Interviewer: How does a binder grip a helical surface where greasy side chains lie among charged and polar ones? That is the problem posed by our target, a periplasmic heavy metal sensor from Bacteroidota.

The target sequence is: MIVLAFFLLTKPQLRHQPPPKNFRSEVIEMLRLNNQQASHFNELADEHKQKMEEINKRQARLLFPYFESLTNSVDSIGKDSILNKYQQLEMEKIEMTYQHFQDIEKSLNKEQLSDFKYFIKKATNKLLLSKKKHSPPPKDFD

The starting minibinder, 74 residues long, is: RERERERERQREREREARALLRASIMIAAFYIPYYYGDDDDDDDDNADEVREARDRALFRIFVLAAILERQIRR

Backbone model:
């Protein structure tokens, strides 16, 4: 688990695989969105970004008193309660991302649904391969 | 046997903690290039902002991993 976190923390930002030239445009191409669907998708993506950033701010505000308790030596701060709220916020981000994908799905016509299913599989499979284990060719990327 | 029941609950917590951490890592790996990598063509002045967003996401994941590991030990 820790090893996985280190690999993700250090690997996806390496320049061996440049970030997609435009991840939103990759989604638009993969789902073959028309102009109206693409405009709606960009609105949904902006809304999802805002919600994610709001939760990230709430998490930061929770961590501030948590770490400050080291300087105050006060257990009344409720450290377990803070950490539980932090986990709950992480769960909210996961649920909001699931809902985001559902909102995209709702905007698709019936012929695009198989493209959506493939997109979901590819995104989740890519994250598993970013663990970059044995068969991936990156063992020589340095 | 109370000790074995505690160890079974511990293993269940470990599975749940790993699932949550894995999902959180997956979400961070998804949304960083989704929102911040789009403005980064390597020759743009926004590279610092993308790097900072990535560093904040990495820190949040590190904190979550520490929280979950503490709960597993507990």

Designer: It has to cover nonpolar surface while finding partners for any polar groups it buries. All structures and binding changes here come from computation, not laboratory measurement. The starting design, our current lead, has no reliably predicted position on the target.

Interviewer: In the model, do L20H and M26H together tighten or loosen the complex?

Designer: They loosen the modelled complex. Both put polar rings in place of greasy side chains on the binder's first helix, but neither design docks convincingly, so contacts cannot explain it.

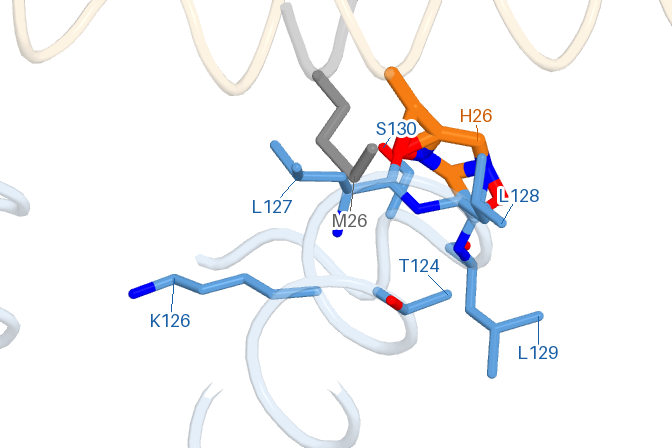
M26H near target Leu127 and Leu128, with the old side chain gray, the new one orange and target residues blue. These views use one predicted model apiece and draw its polar contacts as dashes; some don't hold up in repeat predictions, and the text doesn't count them.

Interviewer: Will F30T let the binder engage the target more strongly?

Designer: No, less strongly, the prediction says. A large aromatic ring on the first helix becomes a small polar group. Lost nonpolar surface may matter, though there is still no dependable pose.

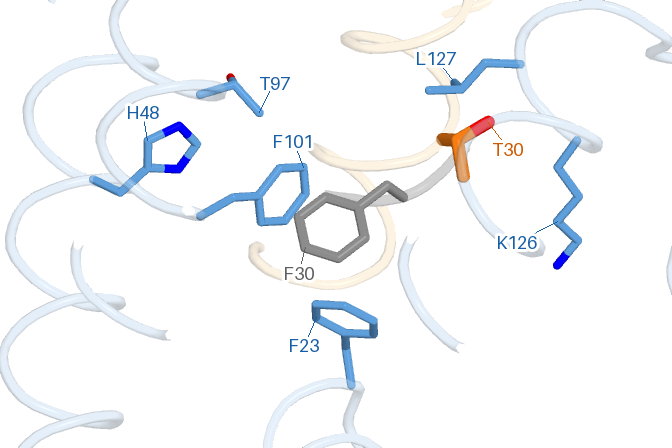
F30T beside target Phe23, Thr97 and Phe101.

Interviewer: What is the expected effect of E14L, Y34F, F59V and L64A?

Designer: They are expected to diminish binding, so the starting design stays. The first helix loses a charge and a hydroxyl, and two nonpolar side chains on the second shrink. Placement remains uncertain, and no replacement can be blamed alone.

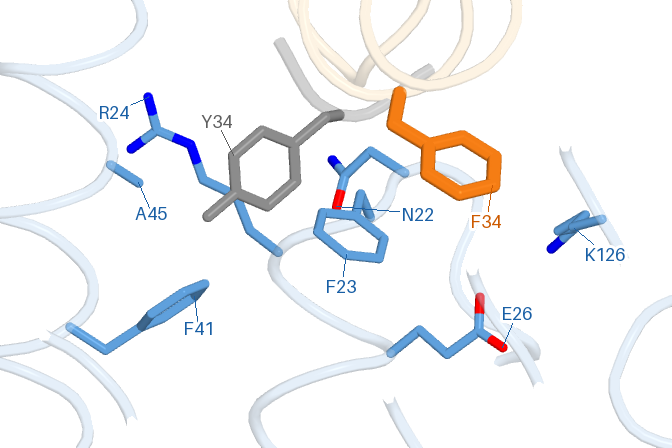
Y34F near target Phe23, Arg24 and Phe41.

Interviewer: Is the Y35H variant a stronger or weaker binder than the current lead?

Designer: Far stronger in the prediction, and it becomes the current lead. The binder now has a defined pose. Its His35, on the first helix, hydrogen-bonds to target Arg24 and His48 and rests against Ala45, His48 and Lys49. The compact ring, with two nitrogens, probably suits this polar patch.

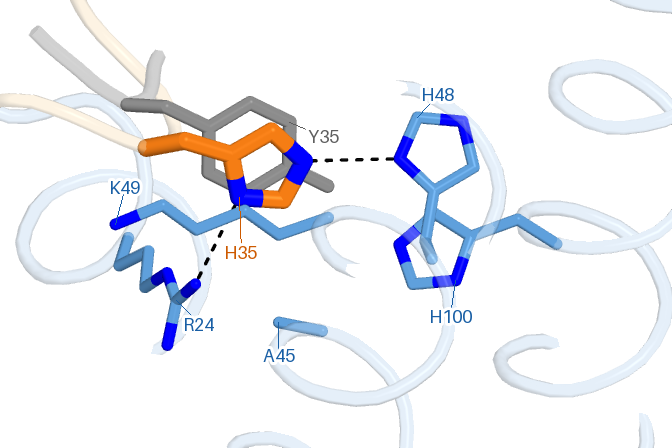
Y35H among target Arg24, Ala45, His48 and Lys49.

Interviewer: Do A23L, S24G, I27Y and Q71R tighten or loosen the modelled complex?

Designer: They loosen it greatly, and the pose becomes uncertain. In the current lead, binder Ala23 and Ile27 sit against target Ile94, binder Ser24 hydrogen-bonds to target Glu90, and binder Gln71 bonds to target Asn84 and Gln87. Crowding around Ile94 or lost hydrogen bonds could be responsible.

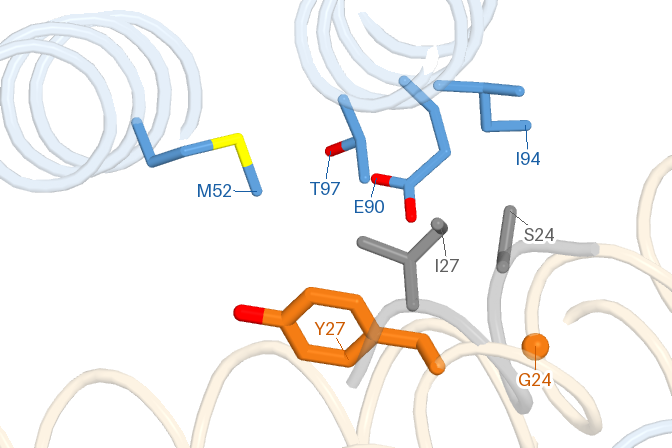
I27Y and S24G, overlaid on the earlier pose, near target Glu90, Ile94 and Thr97.

Interviewer: Will R22E with I32V make the binder engage more strongly?

Designer: Yes, by prediction, and both are kept. Binder position 22 goes from grazing target Leu128 to grazing Lys131, while position 32 has no lasting contact either way. Glutamate may suit the nearby lysine's charge, but the pair is not separated. The gain comes although binder Met26 and Leu58 lose contact with target Leu128 and Phe6, respectively.

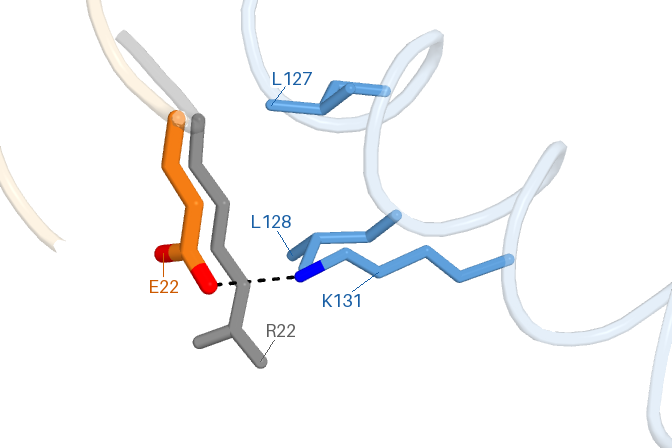
R22E near target Leu127, Leu128 and Lys131.

Interviewer: What should we expect P33L to do to binding?

Designer: Essentially no effect is expected, so proline stays. Either side chain at this first-helix position only brushes target Phe23. Elsewhere, binder Arg54 gains packing with target Leu9, and binder Ser24 loses its packing with target Glu90.

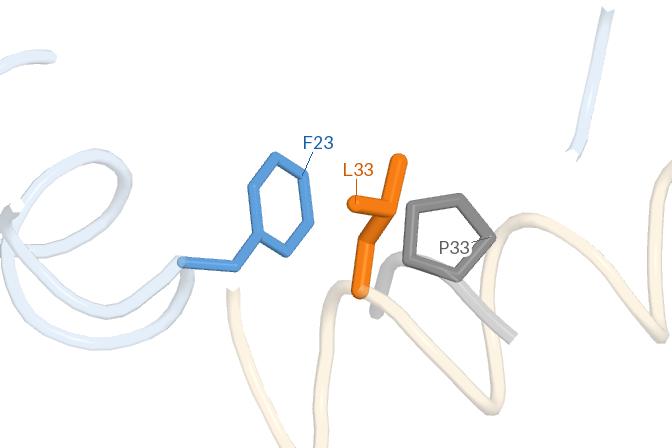
P33L beside target Phe23.

Interviewer: Is the Q71N variant stronger or weaker than the current lead?

Designer: Neither: it is predicted to be about on par and is not adopted. On the second helix, glutamine hydrogen-bonds to target Asn84 and Gln87, while the shorter asparagine reaches only Gln87. The Asn84 bond therefore seems dispensable.

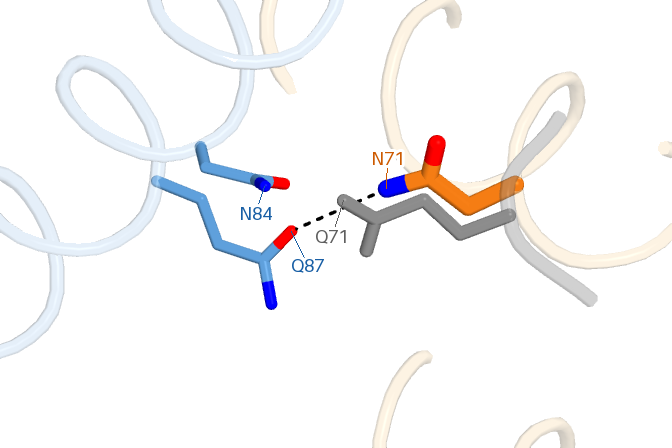
Q71N with target Asn84 and Gln87.

Interviewer: Does the reversal H35Y tighten or loosen the computed complex?

Designer: It loosens it greatly. Tyrosine still hydrogen-bonds to target His48 and adds a bond to the Ala45 backbone, but only leans on Arg24, where histidine makes a hydrogen bond. New salt bridges from binder Arg70 and Arg74 to target Asp80 do not compensate. I infer that histidine's size and its bond to Arg24 matter.

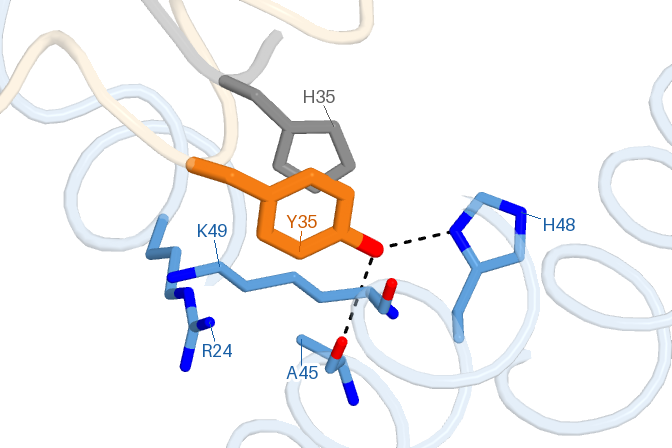
H35Y among target Arg24, Ala45, His48 and Lys49.

Interviewer: Will F30M, D41P, R60Q and I61V give stronger engagement?

Designer: No, predicted engagement is weaker. Binder Met30 keeps the ring's partners, target Phe23, Thr97 and Phe101, and adds Leu127. Binder Gln60 gives up arginine's hydrogen bond and packing with target Asn56, but bonds to Lys93, previously a like-charged neighbour. Binder positions 41 and 61 make no stable contact, and binder Tyr34 leaves target Ala45. The lost ring or Asn56 bond may be the cost.

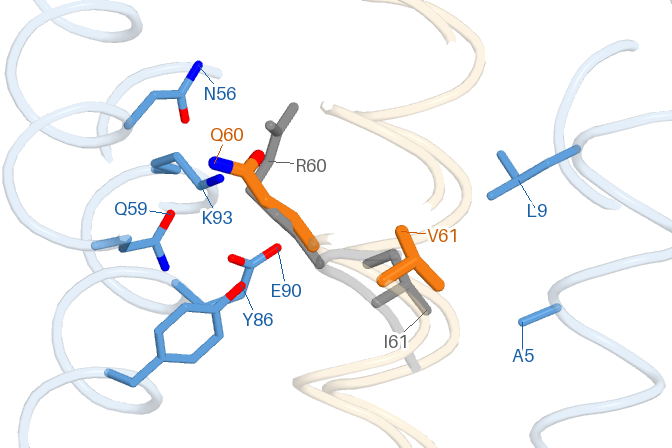
R60Q and I61V, with target Asn56, Tyr86 and Lys93.

Interviewer: What is the expected effect of S24R, F30W, R60P and I67D?

Designer: Sharply diminished binding is expected, with no trustworthy pose. All four positions touch the target in the current lead, where binder Ile67 lies against target Leu83, Tyr86 and Gln87. Aspartate there could bury a charge, proline could kink the second helix, and the two larger side chains might not fit.

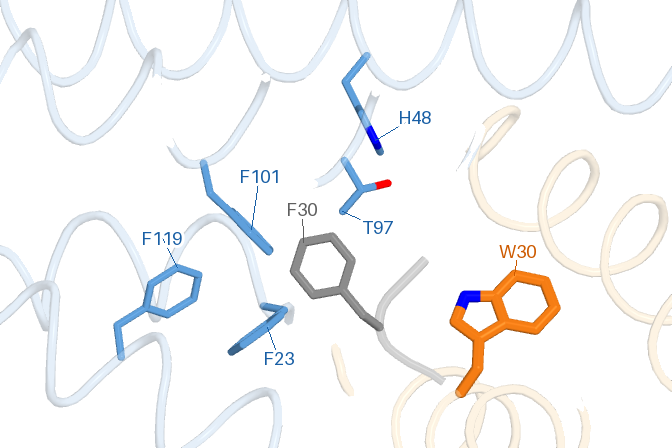
F30W, overlaid on the earlier pose, near target Phe23, Thr97 and Phe101.

Interviewer: Is the variant with F59E and R60Y stronger or weaker?

Designer: Much weaker in the model, which cannot place it reliably. Binder Phe59 only skims target Leu63 in the current lead, whereas binder Arg60 hydrogen-bonds to target Asn56 and has a backbone hydrogen bond with Tyr86. Disturbing those bonds may hurt, as may a charge beside leucine.

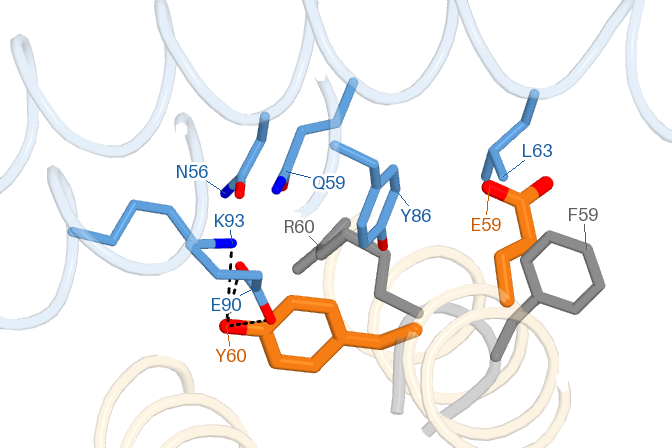
R60Y and F59E near target Asn56, Leu63 and Tyr86.

Interviewer: Do R18M, Y34E, R60N and Q71T tighten or loosen the complex?

Designer: They loosen the predicted complex severely, leaving no settled pose. In the current lead, binder Tyr34 nestles among target Phe23, Phe41, Ala45 and His100, a largely aromatic pocket that probably suits glutamate poorly. Binder positions 60 and 71 also make hydrogen bonds in the lead, so the cause may be shared. Binder Arg18 has no regular partner.

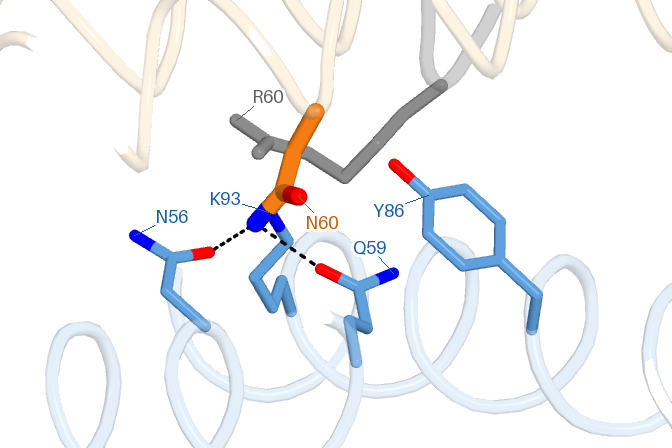
R60N with target Asn56, Gln59, Tyr86 and Lys93.

Interviewer: Will P33L, L58S, F62R and R74Q let the binder engage more strongly?

Designer: Yes, the model says so, and all four carry forward. Binder Leu33 now settles against target Phe23 and Lys126. Binder Gln74 grazes target Asp80, which gains a salt bridge with binder Arg70, while positions 58 and 62 have no steady contacts. Binder Ser24, Tyr34 and His35 each lose some packing. Since P33L alone is neutral, the gain seems to need at least one of its companions.

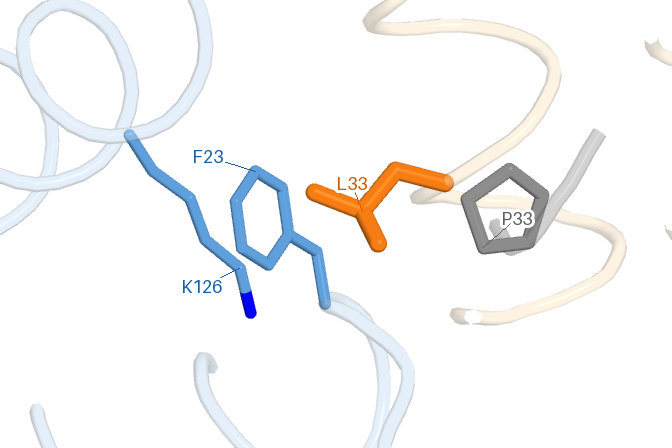
P33L with target Phe23 and Lys126.

Interviewer: How are F30L and L64F expected to affect binding?

Designer: They are expected to reduce it. Binder Leu30 keeps target Phe23 and Phe101 but loses Thr97, while binder Phe64 meets target Gln87 and Glu90 as leucine does. Other contacts come and go, with binder Leu33 losing target Lys126. Leucine may fill the space at position 30 less well than phenylalanine, but that replacement is not isolated.

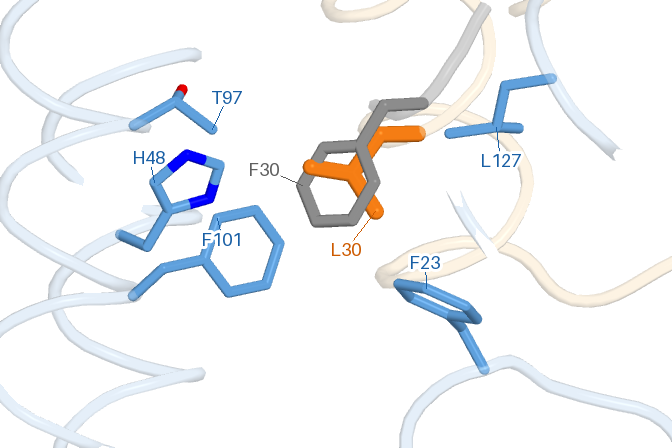
F30L near target Phe23, Thr97 and Phe101.

Interviewer: Is the variant with I27Q, Y34F, Y36A and F59A stronger or weaker?

Designer: Far weaker by prediction, with no clear docking position. It removes the hydroxyls through which binder Tyr34 and Tyr36 bond to target His100 and Glu53. It also makes binder position 27 polar beside target Ile94 and deletes the ring that now lies on target Leu63. Any of these could contribute.

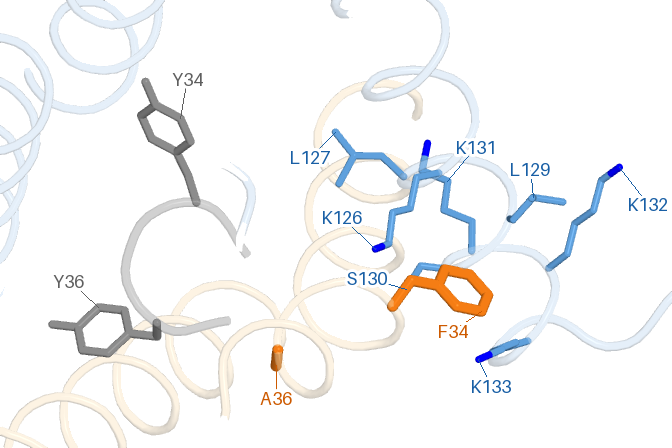
Y34F and Y36A, overlaid on the earlier pose, with target Lys126, Leu127 and Lys131.

Interviewer: Do I27V, A29R, D39P and Q71N tighten or loosen the modelled complex?

Designer: They tighten it, and the variant becomes the current lead. Where binder Ala29 hardly reaches target Leu127, arginine hydrogen-bonds to that residue's backbone and lies along Lys131. Binder Val27 retains target Ile94 and Thr97, binder Asn71 keeps only the bond to target Gln87, and loop position 39 has no persistent contact. Binder Met26 and Tyr34 gain packing with target Leu127 and Ala45, respectively. Arginine's reach is a plausible explanation, but the credit belongs to the set.

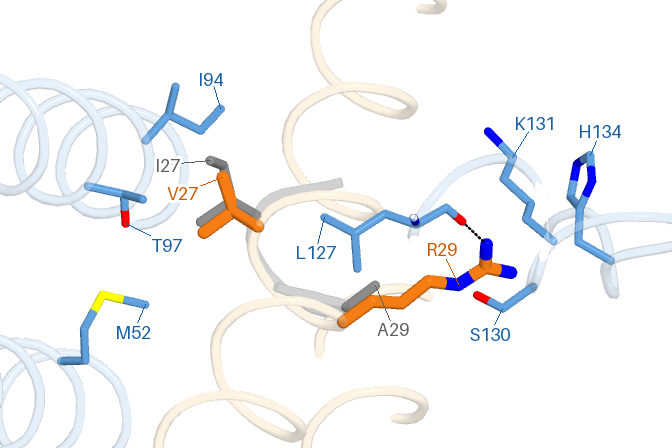
I27V and A29R near target Ile94, Thr97, Leu127 and Lys131.

Interviewer: Which design is best overall?

Designer: That one, predicted to bind far better than the start, with a confidently modelled interface. It carries R22E, I27V, A29R, I32V, P33L, Y35H, D39P, L58S, F62R, Q71N and R74Q.

Its sequence is: RERERERERQREREREARALLEASIMVARFYVLYHYGDPDDDDDDNADEVREARDRASFRIRVLAAILERNIRQ

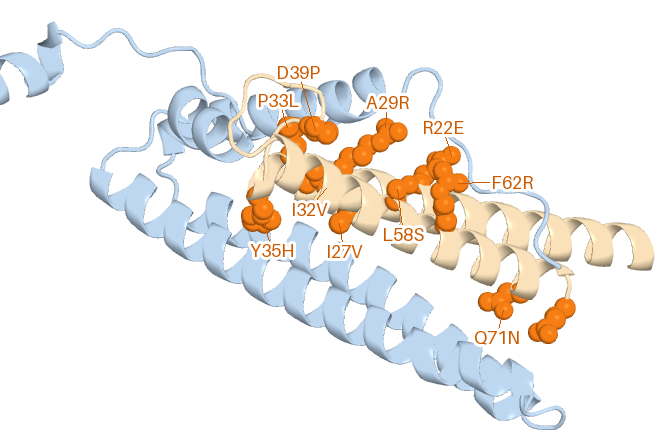
The whole final complex, with the target pale blue, the binder pale orange and side chains that differ from the start as orange spheres.

Interviewer: So what does this target want from a binder?

Designer: Most clearly, the predictions favor histidine over tyrosine at binder position 35, bonding to target Arg24 and His48. They also favor phenylalanine at 30, against target Phe23, Thr97 and Phe101, and tyrosine at 34, in the pocket by target His100. Every variant altering either ring fares worse, though only F30T does so alone. The favored first helix also has modest nonpolar side chains at 23 and 27 against target Ile94, serine at 24 for target Glu90, and arginine at 29 reaching the target backbone.

On the second helix, the predictions favor keeping Arg60 for target Asn56, and nonpolar side chains at 59, 63, 64 and 67 along target Leu63, Leu83, Tyr86 and Gln87. Binder Arg70 pairs with target Asp80, and either amide serves at 71. On the less certain evidence of grouped replacements, they disfavor bulk at binder positions 23, 24 and 27, acidic side chains at 34, 59 and 67, and proline at 60.